Biochemist: The target is trigger factor from Pseudomonadota, possibly just one domain of it: MNAQHPVPPARKLADFEGHWSLTRDIVHENGPPAFFEGEAHWTPQGDNLAYLEAGLLTVKGLAPIQGERRYLWGPDLTVYFEDGRVFHHVPARGGPVSHWCDPDQYDGRYDFTHWPSFEVEWQVSGPRKAYRMTSTYRRV

The starting nanobody, numbered sequentially along its chain, is: QVQLVESGGGLVQAGGSLRLSCAASGSTISRHQVGWYRQAPGKQRELVAAIFLSGRIIYADSVKGRFTLSRDNAKNTVYLQMNSLKPEDTAVYYCNVAPPRDYWGQGTQVTVSS

The predicted pose of the binder on its target:
């Protein structure tokens, strides 16, 4: 390992298991910024980890909104929607990901350089929506 | 298994104060987001106040400056101090520990008379 330019170790599914705090900054092209704070949990489900995030979305001047997302993470770091469709594959050392969900393009990036804290960014672009999300996970 | 028990509700005159308690068992509340919600008859349940793992607290605009959320980790209990109560604060108040979101207490009635 080069101490001056360390290469992040390859993440394994088990590295995510457990309880994490989550914050997310959301910047809309045509709307006010939003902030999400809550928790993320990866819990065993067979050979996979069931992902649950839950928390509160705030926008200045509006009542807070409860939000929840669920995914399934496989041993090869493939992330699935609840219905079994593939969402994306997490690069084990971090880096870019993408997902096409007609008519929207999802361009993401995982950053594991500060493990066990990590960041995920998504840029979503489509005819009816454009926003960027930056999520920060910290182990609890 | 997580259990939540709310207490401290009752009948109070407008301008008065009440302190609600949410005692938790089966979970350490300092390691979770905890929220107070309320539901008046014929209305949707709404957030009143929440405390995050970070210790950050948020309040609904309608209660800011009047209600204070606090946490006592030794008693595994979250409190909602409600001052300057108004008739529109009349509701059943529920404690919630997230996640999972379906951990709710049974609720405690707060009635504010004019």
């Amino acid at each position: 390992m080069n101490a001056q330019h360390p290469v992040p170790p390859a993440r394994k599914l088990a590295d995510f298991e457990g309880h994490w705090s989550l914050t997310r900054d959301i910047v809309h092209e045509n709307g006010p910024p939003a902030f999400f704070e809550g928790e993320a949990h990866w819990t065993p489900q067979g050979d996979n980890l069931a992902y649950l995030e839950a928390g509160l979305l705030t926008v200045k001047g509006l009542a807070p909104i409860q939000g929840e997302r669920r995914y399934l993470w496989g041993p090869d770091l493939t992330v699935y929607f609840e219905d079994g469709r593939v969402f994306h594959h997490v690069p084990a050392r971090g880096g870019p990901v993408s997902h096409w969900c007609d008519p929207d393009q999802y361009d993401g990036r995982y950053d594991f350089t500060h493990w066990p804290s990590f960041e995920v960014e998504w840029q979503v672009s489509g005819p009816r929506k454009a926003y960027r999300m930056t999520s920060t996970y910290r182990r609890v | 298994q997580v259990q939540l028990v709310e207490s401290g509700g009752g009948l109070v005159q407008a301008g008065g104060s009440l302190r609600l308690s949410c005692a938790a068992s089966g979970s350490t509340i300092s390691r979770h987001q905890v929220g107070w919600y309320r539901q008046a008859p014929g209305k949707q349940r709404e957030l009143v106040a929440a405390i995050f793992l970070s210790g950050r607290i948020i309040y609904a605009d309608s209660v800011k400056g009047r209600f204070t959320l606090s946490r006592d980790n030794a008693k595994n209990t979250v409190y909602l101090q409600m001052n300057s109560l108004k008739p529109e604060d009349t509701a059943v108040y529920y404690c919630n520990v997230a996640p999972p979101r379906d951990y709710w207490g049974q609720g405690t009635q707060v009635t504010v008379s004019s």

Structural biologist: Every structure and binding outcome here is computed, not measured.

Biochemist: Suppose I say that R101→A in the nanobody would impair recognition of the target. True?

Structural biologist: True, recognition is predicted to suffer. Neither residue makes a steady target contact at this CDR3 position, so the cost may be indirect. With alanine, the binder's P99 leaves the target's E39 and H41 while P100 settles against its L52, suggesting the loop shifts. We keep arginine.

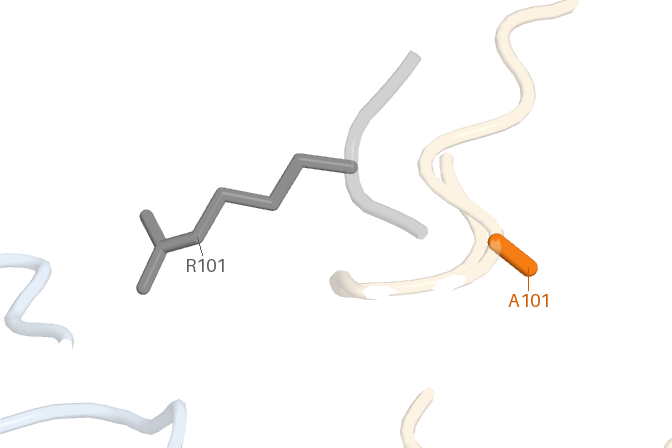
R101→A with the old binder laid onto the new pose, the old side chain gray and the new orange; target residues, blue in these close-ups, are too distant to appear. Throughout, dashed lines are the polar contacts of just the one model drawn; the text goes by what most predictions agree on, which may be fewer bonds.

Biochemist: Is binding preserved in the I58→E variant?

Structural biologist: No, predicted binding falls sharply, and there is no reliable pose. In CDR2, I58 rests against the target's L56 and P64. Glutamate would bring a charge to that nonpolar patch, probably a poor exchange.

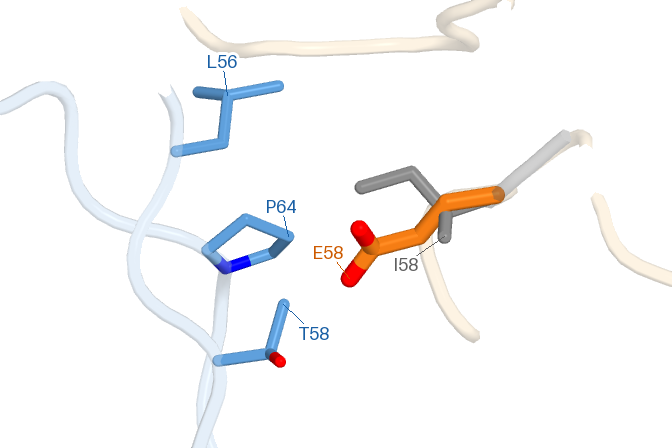
I58→E overlaid on the earlier pose, with target L56, T58 and P64.

Biochemist: Is the design with S54→D and I58→T a stronger binder?

Structural biologist: No, it's predicted to be far weaker, with no dependable placement. CDR2's S54 hydrogen-bonds to target E37, which aspartate could repel, while threonine offers less nonpolar surface than I58. Either or both could be responsible.

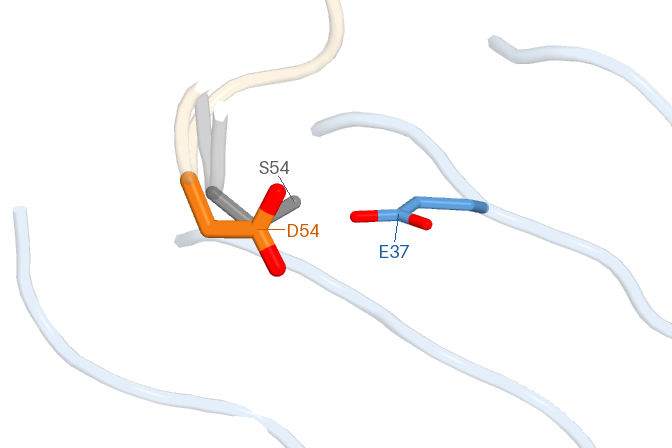
S54→D overlaid on the earlier pose, with target E37.

Biochemist: Do R31→Q and I58→V together give a gain of affinity?

Structural biologist: No, they reduce predicted affinity and leave the pose uncertain. In CDR1, R31 lies against target V140 and makes a backbone hydrogen bond to target H19. Glutamine could keep a backbone bond but is shorter, and valine trims a carbon from I58. I can't separate their effects.

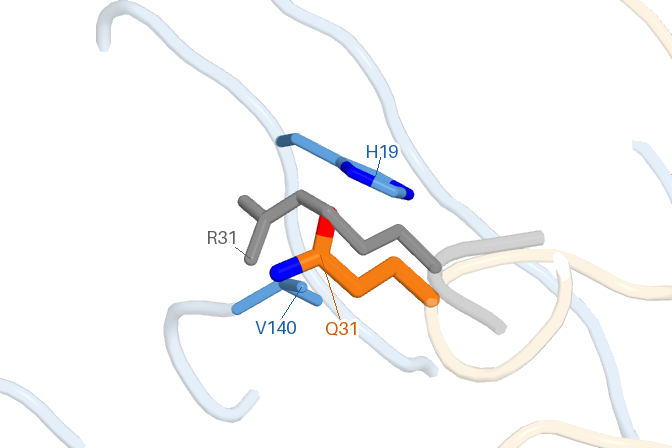
R31→Q, with target H19 and V140.

Biochemist: Rank F52→I against the working design, still our starting sequence. Which binds more strongly?

Structural biologist: The working design, by a wide predicted margin. Its F52, in CDR2, sits against the target's E37 and L56, whereas the variant can't be placed with confidence. Isoleucine is also hydrophobic, so the broad, flat shape of the ring seems to matter.

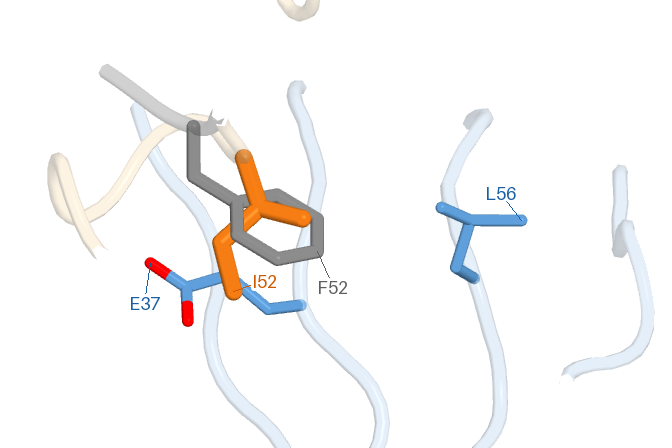
F52→I overlaid on the earlier pose, with target E37 and L56.

Biochemist: P99→F with P100→F would impair recognition. True?

Structural biologist: Not true; predicted recognition improves. P99 touches the target's E39, H41 and A54, while F99 touches its H41 and L52. Position 100 has no steady contact before or after, but the binder's R101 now reaches target E68. Replacing two rigid prolines may let CDR3 rearrange and present more nonpolar surface, though neither change is tested alone. Both enter the working design.

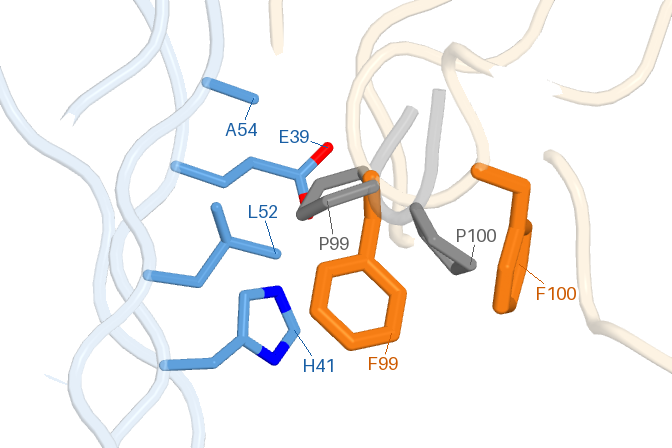
P99→F and P100→F, with target E39, H41, L52 and A54.

Biochemist: Is binding preserved with F52→R?

Structural biologist: No, it's greatly reduced in the prediction, and no convincing pose emerges. Arginine might seem a partner for target E37, but F52 also covers target L56, and a flexible, charged chain is probably a poor replacement there.

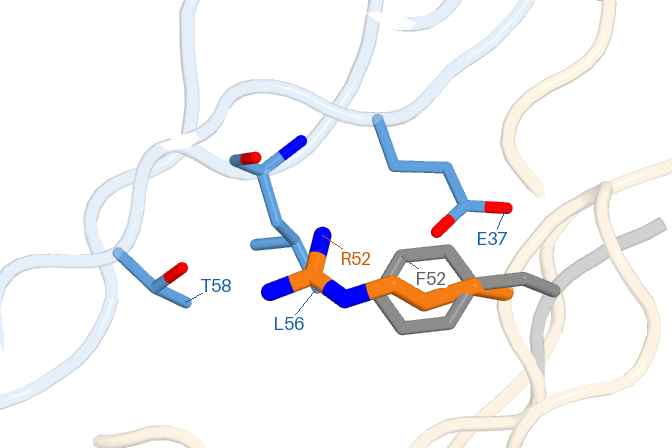
F52→R overlaid on the earlier pose, with target E37, L56 and T58.

Biochemist: Is the A98→G variant a stronger binder?

Structural biologist: Yes, it's modelled as stronger. In CDR3, A98 presses on target A54, whereas glycine only grazes A54 and E39. The binder's Q33 gains contact with target G38 and a hydrogen bond to A54's backbone. F99 moves from the target's H41 and L52 to its G55, and the binder's Y37 loses its packing against target Q66. Removing the methyl group may let the neighbors settle better on the target's strands. G98 joins the working design.

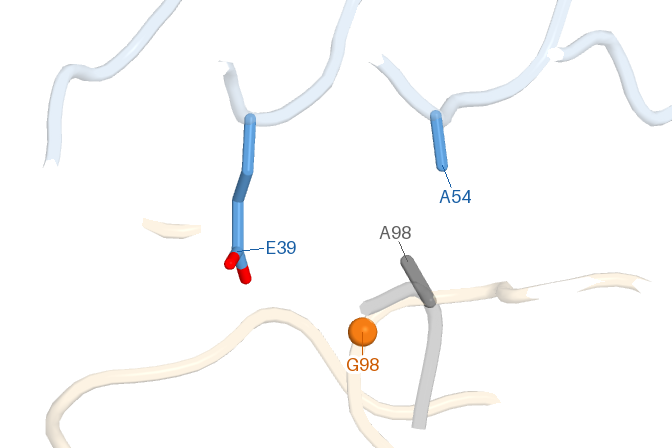
A98→G, with target E39 and A54.

Biochemist: Is R101→S a gain-of-affinity substitution?

Structural biologist: No, predicted affinity is essentially unchanged. R101 by now forms a salt bridge with target E68. Serine hydrogen-bonds to that glutamate through both its side chain and its backbone, which apparently compensates. With no clear gain, arginine stays.

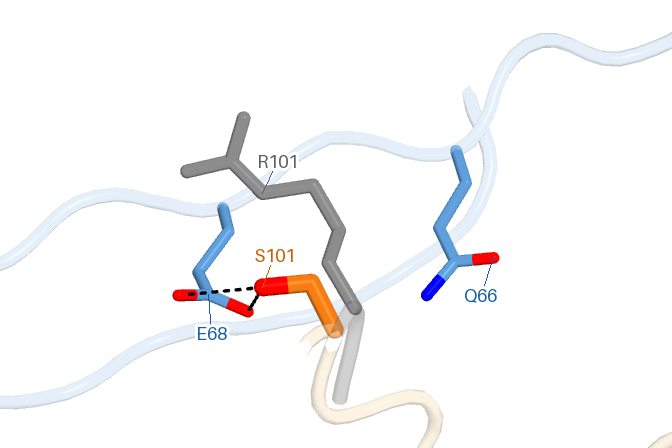
R101→S, with target Q66 and E68.

Biochemist: Which ranks higher, H32→L with F100→I or the working design?

Structural biologist: The working design is predicted to bind more strongly. H32, in CDR1, touches the target's H19 and E39 and hydrogen-bonds to E39. Leucine's side chain can't make that bond, and it has no steady contact. I100 meets target L52 as F100 now does, but R101's salt bridge disappears. The lost polar contacts are a plausible cause, though either change could contribute.

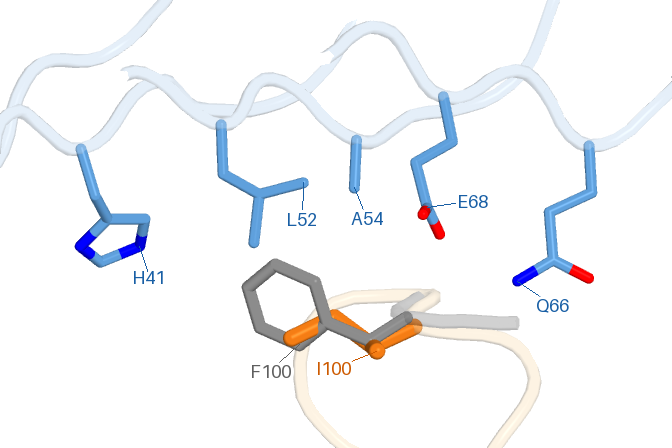
F100→I, with target H41, L52, A54, Q66 and E68.

Biochemist: R31→T with L53→Y would impair recognition. True?

Structural biologist: True, according to the prediction. R31 only brushes the target's H19, E39 and V140 at this stage, and threonine makes no steady contact. In CDR2, L53 lies against target S21 and E39; the larger tyrosine keeps S21 but trades E39 for V140. Elsewhere, the binder's Q33, Y37 and R101 lose their polar bonds to target A54, Q66 and E68, respectively. That suggests a wider shift in the fit, and we drop both changes.

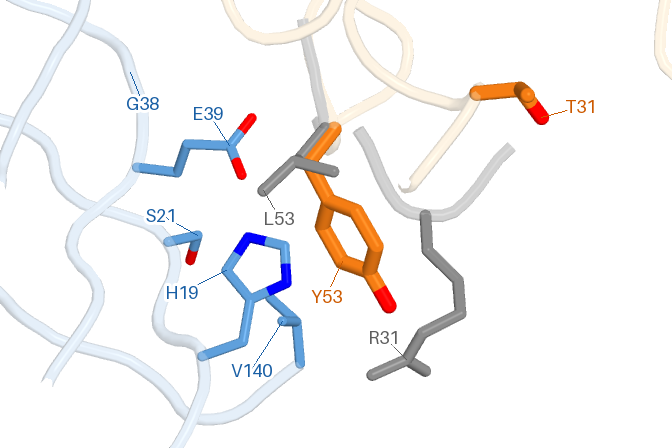
L53→Y and R31→T, with target H19, S21, G38, E39 and V140.

Biochemist: Is binding preserved with R56→H and R101→Y?

Structural biologist: No, predicted binding drops steeply. CDR2's R56 lies against target F35 and forms a salt bridge with target E37; histidine retains only a hydrogen bond to E37. Y101 gives up target E68 and just skims H41, while the binder's H32 loses its packing on target E39. Removing two positive charges opposite glutamates probably hurts, but I can't apportion the loss.

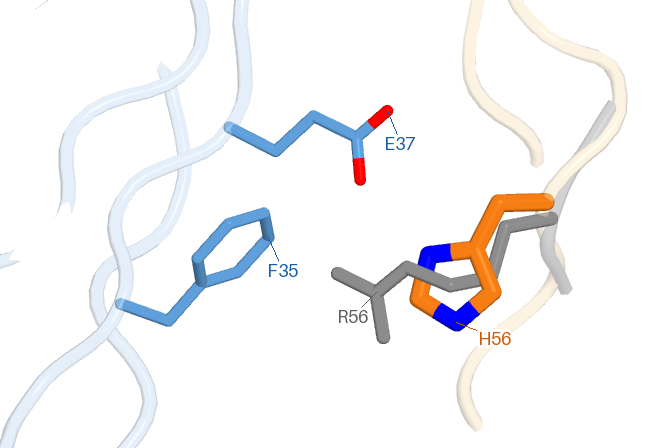
R56→H, with target F35 and E37.

Biochemist: Does F52→Y make a stronger binder?

Structural biologist: No, a weaker one is predicted. Tyrosine keeps the contacts with target E37 and L56, but the binder's Y37 loses its hydrogen bond to target Q66, R56 leaves target F35, and I58 leaves target P64. Accommodating the extra hydroxyl may nudge the surrounding interface out of place.

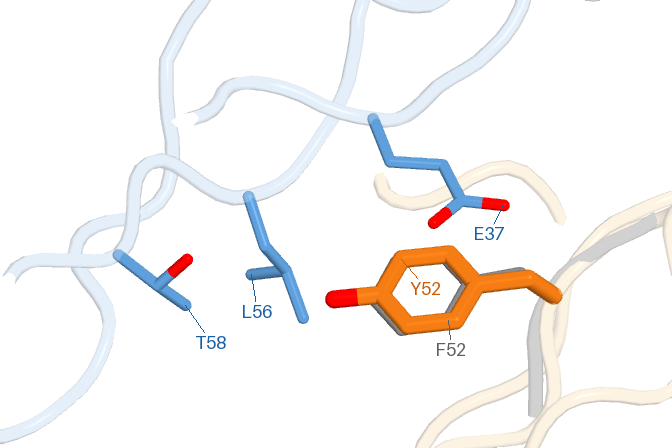
F52→Y, with target E37, L56 and T58.

Biochemist: Is F52→K a gain-of-affinity substitution?

Structural biologist: No, computed affinity is much lower, with no trustworthy pose. As with arginine, any attraction to target E37 seems unable to replace a ring against target L56. F52 stays.

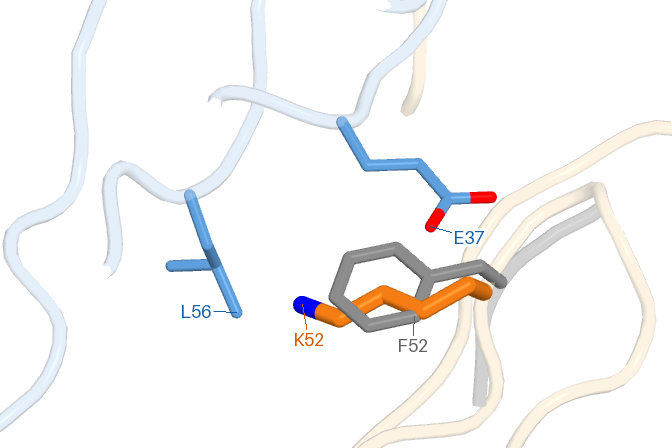
F52→K overlaid on the earlier pose, with target E37 and L56.

Biochemist: Rank H32→N with Q33→S against the working design. Which binds more strongly?

Structural biologist: Neither; their predicted binding looks equivalent. N32 keeps the hydrogen bond to target E39 but lacks histidine's packing against H19 and E39. S33, also in CDR1, keeps the backbone bond to E39 and adds a side-chain bond, giving up glutamine's packing and its bond to target A54. The binder's I58 also leaves target P64. Gains and losses may cancel, and the working design stands.

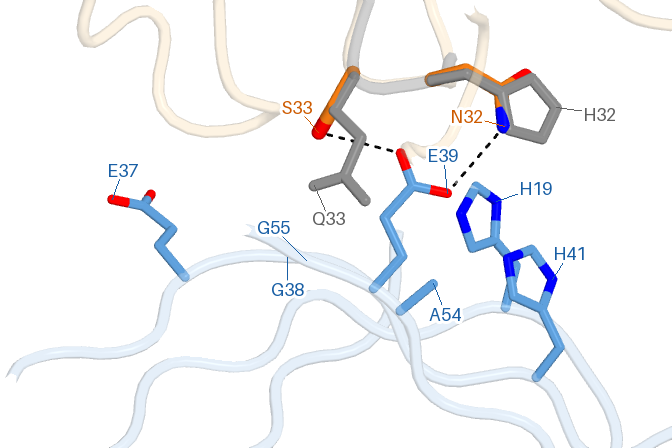
H32→N and Q33→S, with target H19, E37, G38, E39, H41, A54 and G55.

Biochemist: H32→N with I58→V would impair recognition. True?

Structural biologist: True, and severely so in the prediction, which finds no secure pose. H32's fit against target H19 and E39 and I58's contact with target P64 are both at stake. Asparagine is tolerated alongside S33, while both designs containing V58 lack a reliable pose. That casts suspicion on valine without isolating it.

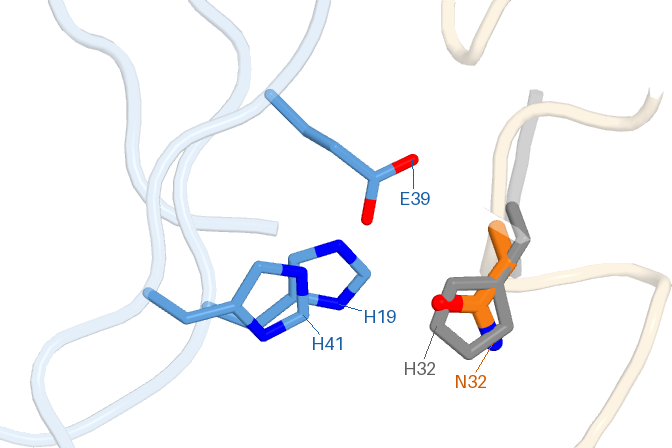
H32→N, with target H19, E39 and H41.

Biochemist: Is binding preserved with Q33→S alone?

Structural biologist: Preserved and improved, the prediction says. Serine gives up glutamine's packing on target G38 and E39 and its bond to target A54's backbone, but holds E39 through both backbone and side chain. A short hydroxyl donor seems well suited to that carboxylate. Since the design that also carries H32→N only breaks even, asparagine probably offsets this benefit. S33 is carried forward.

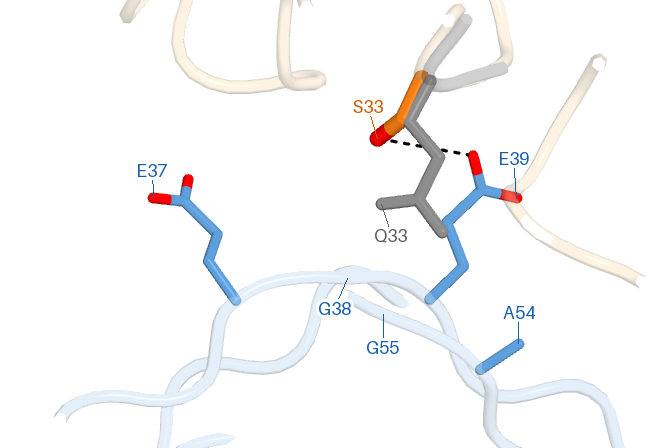
Q33→S, with target E37, G38, E39, A54 and G55.

Biochemist: Which design is best overall?

Structural biologist: That one, combining Q33→S, A98→G, P99→F and P100→F. It has a confidently modelled interface and far better predicted binding than the start: QVQLVESGGGLVQAGGSLRLSCAASGSTISRHSVGWYRQAPGKQRELVAAIFLSGRIIYADSVKGRFTLSRDNAKNTVYLQMNSLKPEDTAVYYCNVGFFRDYWGQGTQVTVSS

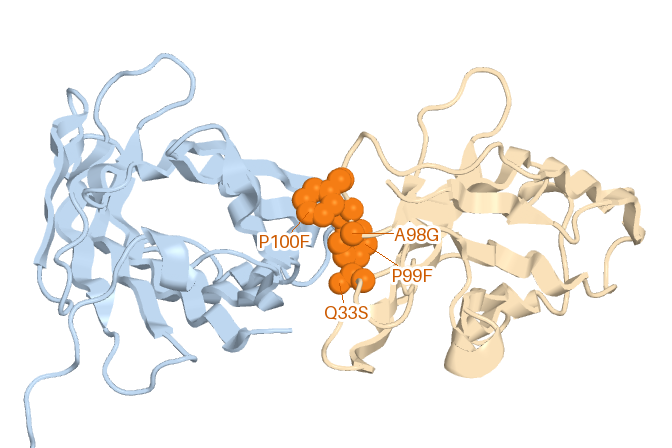
The final complex, target pale blue and binder pale orange, with side chains that differ from the start as orange spheres.

Biochemist: So what does this target want from a binder?

Structural biologist: The predictions favor polar partners for three glutamates on its strands. Target E39 takes hydrogen bonds from the binder's H32 and S33. Target E37 takes a hydrogen bond from S54 and a salt bridge from R56. Target E68 meets position 101, where arginine and serine do about equally well. Around these, the binder's Y37 hydrogen-bonds to target Q66, and R31 contacts target H19 and V140.

They also favor closely fitted nonpolar side chains. The binder's F52 and framework L47 cover target L56, L47 and I58 meet target P64, and L53 lies against target S21 and E39. In CDR3, they favor glycine at 98 followed by the two phenylalanines. In the final model, F99 spans the target's A54, G55, L56 and Q66, and F100 covers its H41, L52 and A54.

The clearest things to avoid are replacing F52, even with tyrosine, and putting a negative charge at 58. Smaller residues at 58, aspartate at 54, leucine at 32 and histidine at 56 are also suspect, though each appears only alongside another change.